# Tuning a nanobody against an excisionase family protein

The starting design is a 119-residue nanobody set against a loop-rich surface of an excisionase family DNA binding protein from Salinibacter ruber.

Target sequence, possibly a single domain: MVEGLHEDLRALRDEVQSLHRKETMQEPEELLTREETANRLRISIRTLDDMADSGEIQPVRIRGRVLYHPETIEAYVQRRVGGDRR

Starting nanobody: QLQLVESGGGLVQPGGSLRLSCEASGFSVSESDMYWYRQAPGKQRELVAFIDEDGEIDYADSVKGRFTISRDNAKNTVYLQMNSLRPEDTAIYYCVTLIVSGGKYFFYWGKGTPVTVSS

Computed backbone of the complex, before any changes:
């Protein structure tokens, strides 16, 4: 009989991680902080904030926090690289 | 197992209405921040509306006055009532929840439900 539904926190965490690895469409997306985003883009936090204010990049606002989707960062980079037009 | 299942999308004429549903499993919507996002073809995903665990609600400027987010805690379900629909509202609509684990923030996305507004 499987009674693992009440397992300790470690067992539950491992089970969740295994299920995520098997799913094809619904994976958690880590959000990046302002600092992480600025670092990844190789710009200052001030420059990042200016870009967000102008609408050049769109942040996620969560209860007073400013975070970024990795996809938003990747899309911004793609627009700047524009030289690969095919 | 954490799961979000959207439904209620479809084809509708401009000016029409649709109600989207998001049924959650594995957690309680009443204790979570819940979001509706949408993504139109060739565009970035954008926030449409959210309702937080305190019941505070906000909307994107583009949908204010036309869309209403709500939840039914007994059914563990979040809704998006979309009125006065426009072709610009055409997108895949996603239900999203915030997970905080290990000091990090994660969005968990549903599979999406497509909405097409066209004459």
């Amino acid at each position: 009989m499987v009674e693992g539904l009440h397992e300790d926190l470690r067992a539950l965490r491992d089970e969740v991680q295994s299920l995520h690895r098997k799913e094809t469409m619904q994976e958690p997306e880590e959000l990046l902080t302002r600092e992480e985003t600025a670092n990844r883009l190789r710009i200052s936090i001030r420059t990042l904030d200016d870009m967000a204010d102008s609408g050049e990049i769109q942040p996620v606002r969560i209860r007073g926090r400013v975070l970024y989707h990795p996809e938003t960062i990747e899309a911004y980079v793609q627009r700047r690289v524009g030289g690969d037009r095919r | 197992q954490l799961q979000l299942v959207e439904s209620g999308g479809g084809l509708v004429q401009p000016g029409g209405s649709l109600r989207l549903s998001c049924e959650a499993s594995g957690f309680s919507v009443s204790e979570s921040d819940m979001y509706w996002y949408r993504q139109a073809p060739g565009k970035q995903r954008e926030l449409v509306a959210f309702i937080d665990e305190d019941g505070e609600i906000d909307y994107a400027d583009s949908v204010k006055g036309r869309f209403t987010i709500s939840r039914d805690n007994a059914k563990n379900t979040v809704y998006l009532q979309m009125n006065s629909l426009r072709p610009e509202d055409t997108a895949i609509y996603y239900c999203v929840t915030l997970i905080v684990s290990g000091g990090k923030y994660f969005f968990y996305w549903g599979k999406g439900t497509p909405v097409t507004v066209s004459s």

All structures and outcomes here are computed predictions, not laboratory measurements. Numbering is sequential along each chain rather than by an antibody scheme.

The nanobody's third binding loop, CDR3, runs alongside target residues Pro28 to Leu31, held by backbone hydrogen bonds and aromatic side chains. In CDR2, Asp52 and Asp54 form salt bridges with target Arg63, while CDR1's Tyr35 touches target Ile62. Framework residue Arg45 pairs with target Glu29 and Glu71.

## Trial 1: D52Y

Q: Is the binder weaker or stronger with D52Y?

A: Stronger, by prediction. This CDR2 position gives up its salt bridge to target Arg63, but tyrosine still lies against the arginine and adds a hydrogen bond to its backbone. That apparently repays the lost charge, and D52Y enters the working design.

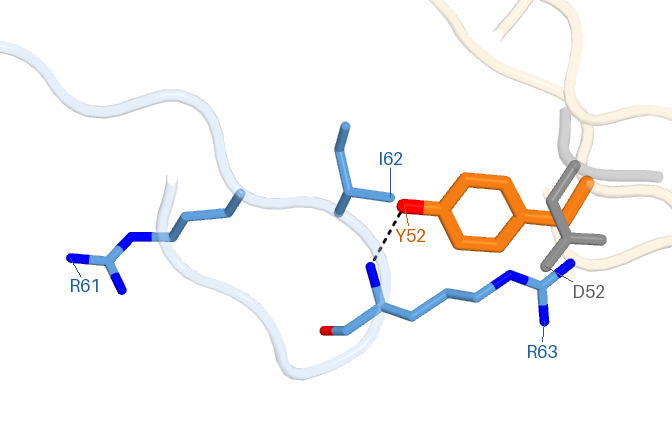
D52Y beside target Arg61, Ile62 and Arg63, with the old side chain gray, the new one orange and target residues blue. Here and below, any dashes link polar atoms that lie close in one sampled model; the text follows the consensus of the predictions, so the two can differ.

## Trial 2: F106D

Q: Does binding go down after F106D?

A: Yes, predicted binding falls sharply. Phe106 in CDR3 covers target Pro28, Glu29 and Glu30, and with aspartate the binder has no reliable placement. Putting a small acid beside two glutamates probably both removes packing and adds repulsion. Phe106 stays.

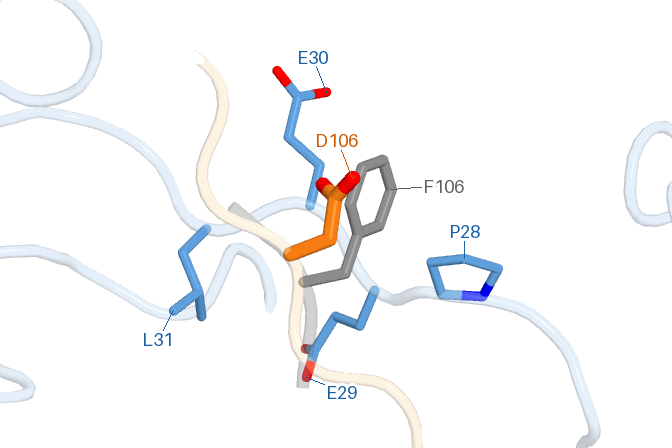
F106D with target Pro28, Glu29, Glu30 and Leu31.

## Trial 3: Y108Q

Q: Up, down or flat: how does Y108Q affect binding?

A: Flat, as modelled. CDR3's Tyr108 rests against target Gln26 and Pro28, whereas glutamine hydrogen bonds to the Gln26 backbone. The trade looks even, and the working design keeps tyrosine.

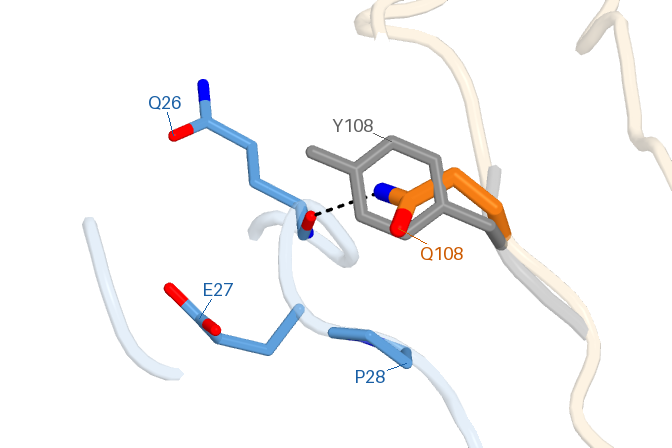
Y108Q near target Gln26, Glu27 and Pro28.

## Trial 4: E53W

Q: Does E53W damage the interface?

A: Yes, binding is predicted to suffer. Glu53 in CDR2 forms a salt bridge with target Arg63. Tryptophan touches the same arginine, but its ring seems a poor substitute for the charge here. Glu53 is retained.

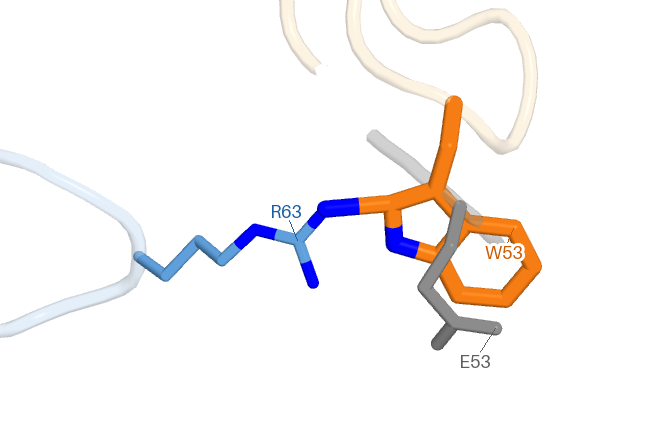
E53W next to target Arg63.

## Trial 5: Y105I

Q: Imagine the working design with only Y105I changed. How would its affinity compare?

A: Predicted affinity is lower. Isoleucine preserves this CDR3 position's backbone hydrogen bond to target Leu31 and its contact with Arg65 and Leu67. However, it loses tyrosine's packing against Leu31 and hydrogen bond to Arg65, suggesting that reach and a polar tip help. Tyr105 stays.

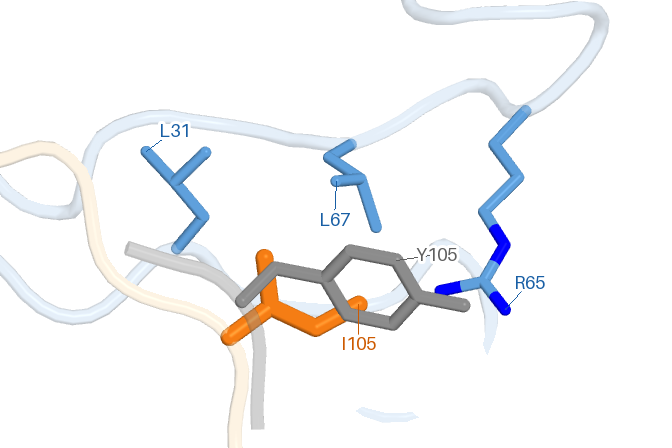
Y105I among target Leu31, Arg65 and Leu67.

## Trial 6: L98Y and F106Y

Q: Do L98Y and F106Y together push affinity up or down?

A: Neither, the prediction suggests. Both CDR3 positions keep their target partners: Ile62 for position 98, and Pro28 to Glu30 for position 106. Elsewhere, some contacts form while others disappear, including binder Asp54's salt bridge to target Arg63. Neither mutation is adopted.

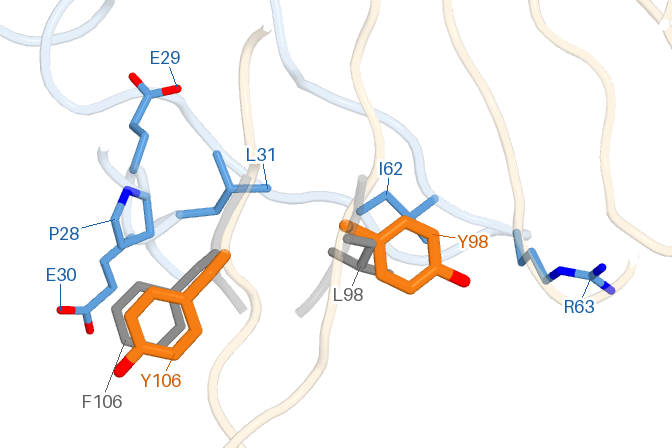
L98Y and F106Y with target Pro28 to Leu31, Ile62 and Arg63.

## Trial 7: F107K

Q: Weaker or stronger with F107K?

A: Far weaker, as computed. CDR3's Phe107 nestles among target Leu31, Val60, Ile62 and His69, while its backbone bonds to that of Glu29. With lysine, no convincing bound arrangement emerges, probably because this largely hydrophobic patch accommodates a charge poorly. Phe107 remains.

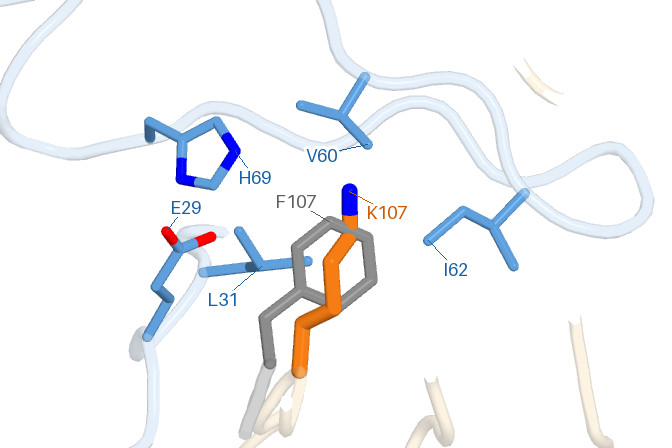
F107K amid target Glu29, Leu31, Val60, Ile62 and His69.

## Trial 8: L98F and K104R

Q: After L98F and K104R, does binding go down?

A: No, predicted binding goes up instead. In CDR3, Leu98 reaches only target Ile62, while phenylalanine also meets Leu31 and Leu67. Lys104 pairs with target Glu30 and Glu36; arginine keeps just the Glu30 salt bridge but also leans against that residue. Binder Asp54 loses its bridge to target Arg63.

Fuller coverage of the hydrophobic patch is a plausible explanation, though this trial cannot divide the credit. Both mutations join the working design.

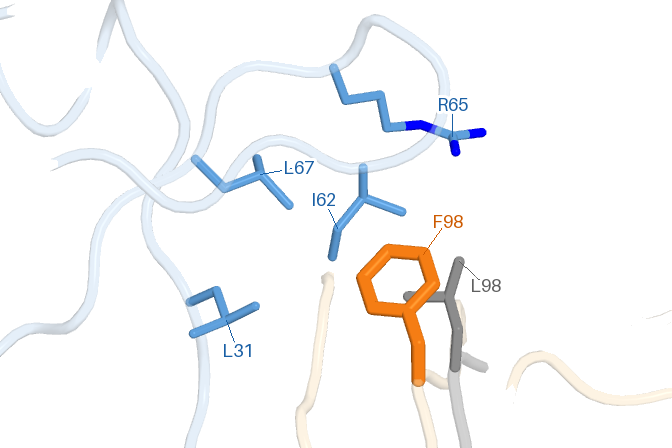
L98F facing target Leu31, Ile62, Arg65 and Leu67.

## Trial 9: Y52R and Y108R

Q: Up, down or flat with Y52R and Y108R?

A: Far down, in the prediction. In CDR2, Arg52 loses tyrosine's hydrogen bond to the target Arg63 backbone and brings two positive charges together. In CDR3, Arg108 keeps contact with target Pro28 and gains a hydrogen bond to the Gln26 backbone. Repulsion at position 52 is the likelier culprit, but the binder also moves and neither mutation is tested alone. Both are dropped.

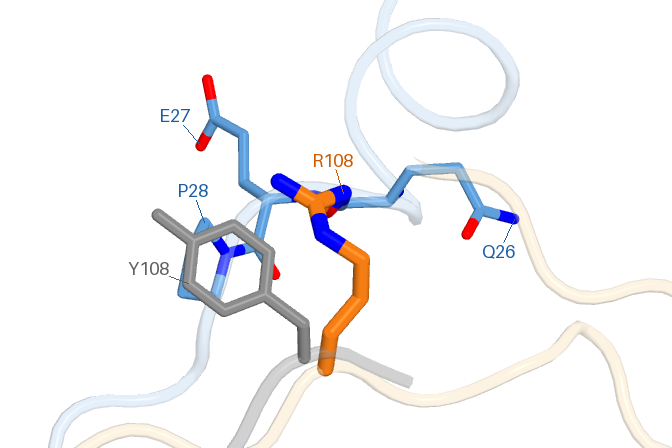
Y108R alongside target Gln26, Glu27 and Pro28.

## Trial 10: Y52W and D54G

Q: Do Y52W and D54G harm the interface?

A: No, binding is expected to hold. Tryptophan keeps a CDR2 ring against target Arg63, though without the hydrogen bond. Asp54 only grazes that arginine at this stage, so glycine's lack of steady contact may cost little. The working design is unchanged.

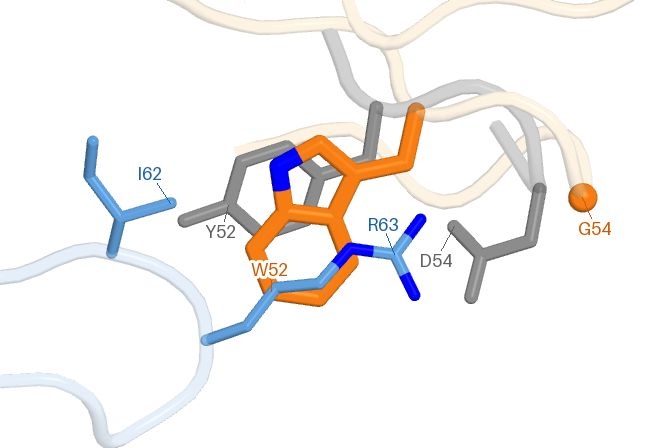
Y52W and D54G near target Ile62 and Arg63.

## Trial 11: R104D

Q: Suppose R104D is the only change. How would affinity compare?

A: Modelled affinity is lower. Arg104's salt bridge to target Glu30 vanishes, and aspartate places a negative charge near both Glu30 and Glu36. Attraction presumably turns to repulsion, so CDR3 keeps its arginine.

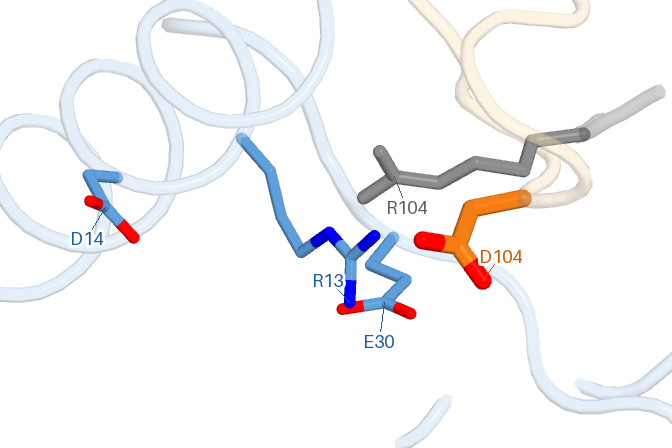
R104D with target Arg13, Asp14 and Glu30.

## Trial 12: D54Q and Y105P

Q: Which way do D54Q and Y105P push affinity?

A: Down, by prediction. In CDR2, glutamine merely brushes target Arg63, as aspartate does. In CDR3, proline still meets target Leu31 and Leu67 but loses tyrosine's contacts with Thr33 and Arg65, and the binder shifts. The missing ring is a reasonable suspect given Y105I, although the two effects cannot be separated. Neither mutation is kept.

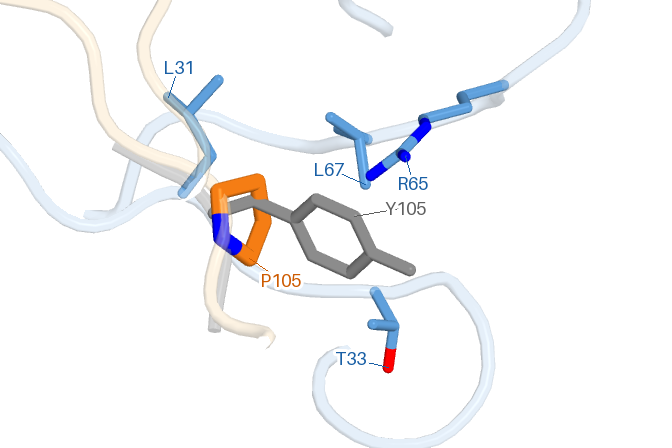
Y105P beside target Leu31, Thr33, Arg65 and Leu67.

## Trial 13: D33Y

Q: Does D33Y make the binder weaker or stronger?

A: Stronger, as modelled. This CDR1 position exchanges a salt bridge with target Arg63 for a ring lying against both Ile62 and Arg63. The binder resettles: its Tyr35 and Gln44 hydrogen bond to the target backbone at Arg61 and Glu71 respectively, and its Leu47 meets Arg61, while its Phe107 leaves Ile62. The gain may reflect this new seating as well as the ring itself. D33Y is carried forward.

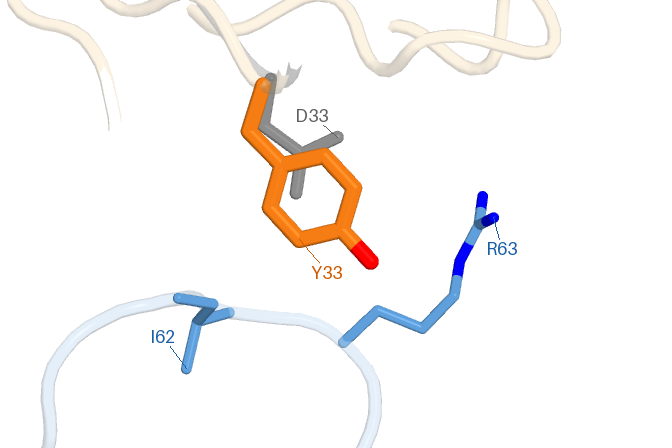
D33Y with target Ile62 and Arg63, the old binder overlaid on the new pose.

## Trial 14: F98L

Q: Does binding drop after F98L?

A: Yes, predicted binding drops. CDR3's Phe98 spans target Leu31, Ile62, Arg65 and Leu67, whereas leucine reaches only Ile62. The new contacts from binder Tyr35, Gln44 and Leu47 also disappear. This lone reversal supports a contribution from Phe98 itself, and it stays.

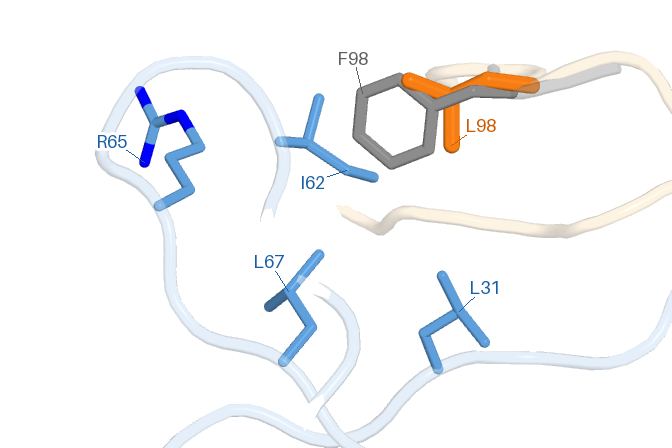
F98L facing target Leu31, Ile62, Arg65 and Leu67.

## Trial 15: D54Y

Q: Is binding up, down or flat with D54Y?

A: Sharply down, as computed. In the current working design, CDR2's Asp54 again forms a salt bridge with target Arg63. Tyrosine finds no lasting partner, and the recent contacts from binder Tyr35, Gln44 and Leu47 are lost. The earlier tolerance of glycine may reflect a pose in which Asp54 contributes little. Aspartate is retained.

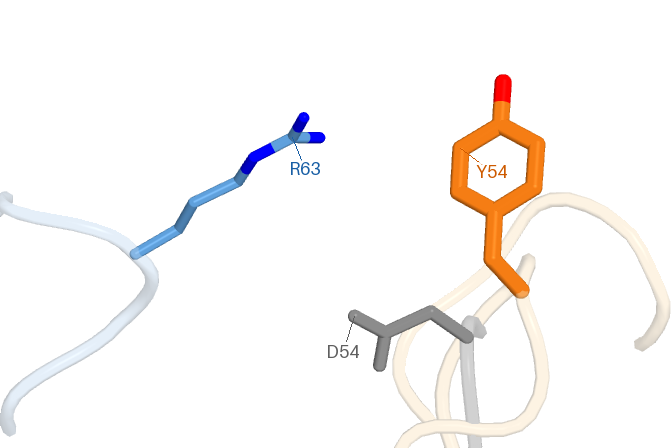
D54Y near target Arg63.

## Trial 16: D54E

Q: Does D54E hurt the interface?

A: Yes, binding is expected to suffer. Glutamate keeps the charge but not the salt bridge to target Arg63. Binder Tyr52 also loses its packing against that arginine, and binder Gln44 its bond to target Glu71. Side chain length seems to matter in this pose, and Asp54 stays.

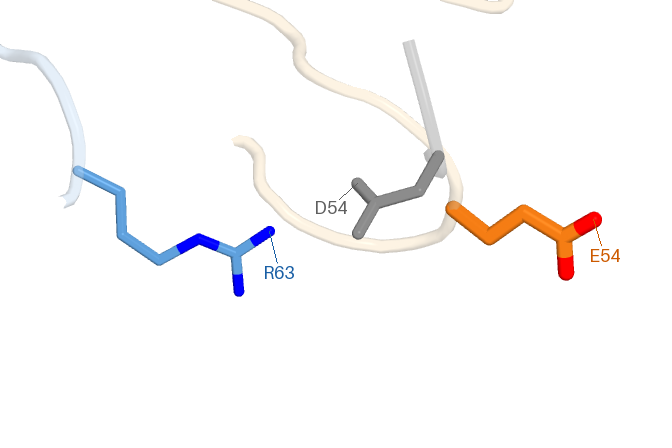
D54E near target Arg63.

## What this target wants

The best design carries D33Y, D52Y, L98F and K104R. It is predicted to bind far better than the start, with moderate confidence in the modelled interface.

Final nanobody: QLQLVESGGGLVQPGGSLRLSCEASGFSVSESYMYWYRQAPGKQRELVAFIYEDGEIDYADSVKGRFTISRDNAKNTVYLQMNSLRPEDTAIYYCVTFIVSGGRYFFYWGKGTPVTVSS

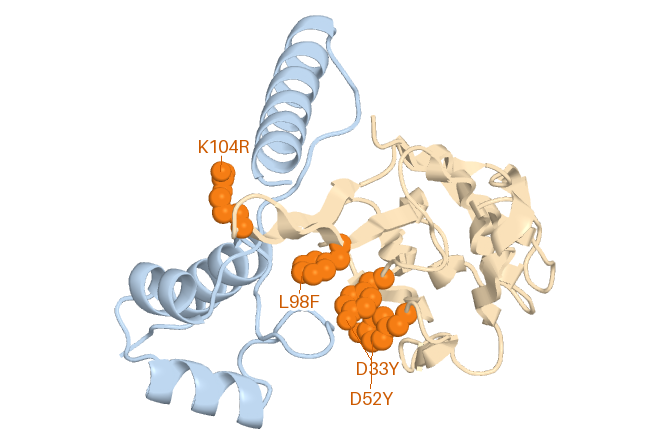
The final complex, with the target pale blue, the binder pale orange and side chains that differ from the start as orange spheres.

The predictions favor an aromatic CDR3. Phe98 and Phe107 cover the hydrophobic patch around target Leu31, Tyr105 reaches target Arg65 and Leu67, and a ring at position 106 lies over target Pro28 to Glu30. Binder position 104 suits a positive charge facing target Glu30, while position 108 accepts glutamine as well as tyrosine.

Around target Arg63, they favor a mixture of rings and acids: aromatics at binder positions 33 and 52, glutamate at 53 and, in the final pose, aspartate at 54.

They disfavor charged replacements for binder Phe106 and Phe107, smaller side chains at 98 and 105, an acid at 104 and probably a positive charge at 52. Trading a salt bridge for a ring helps at some positions and hurts at others, so each needs judging in the current pose.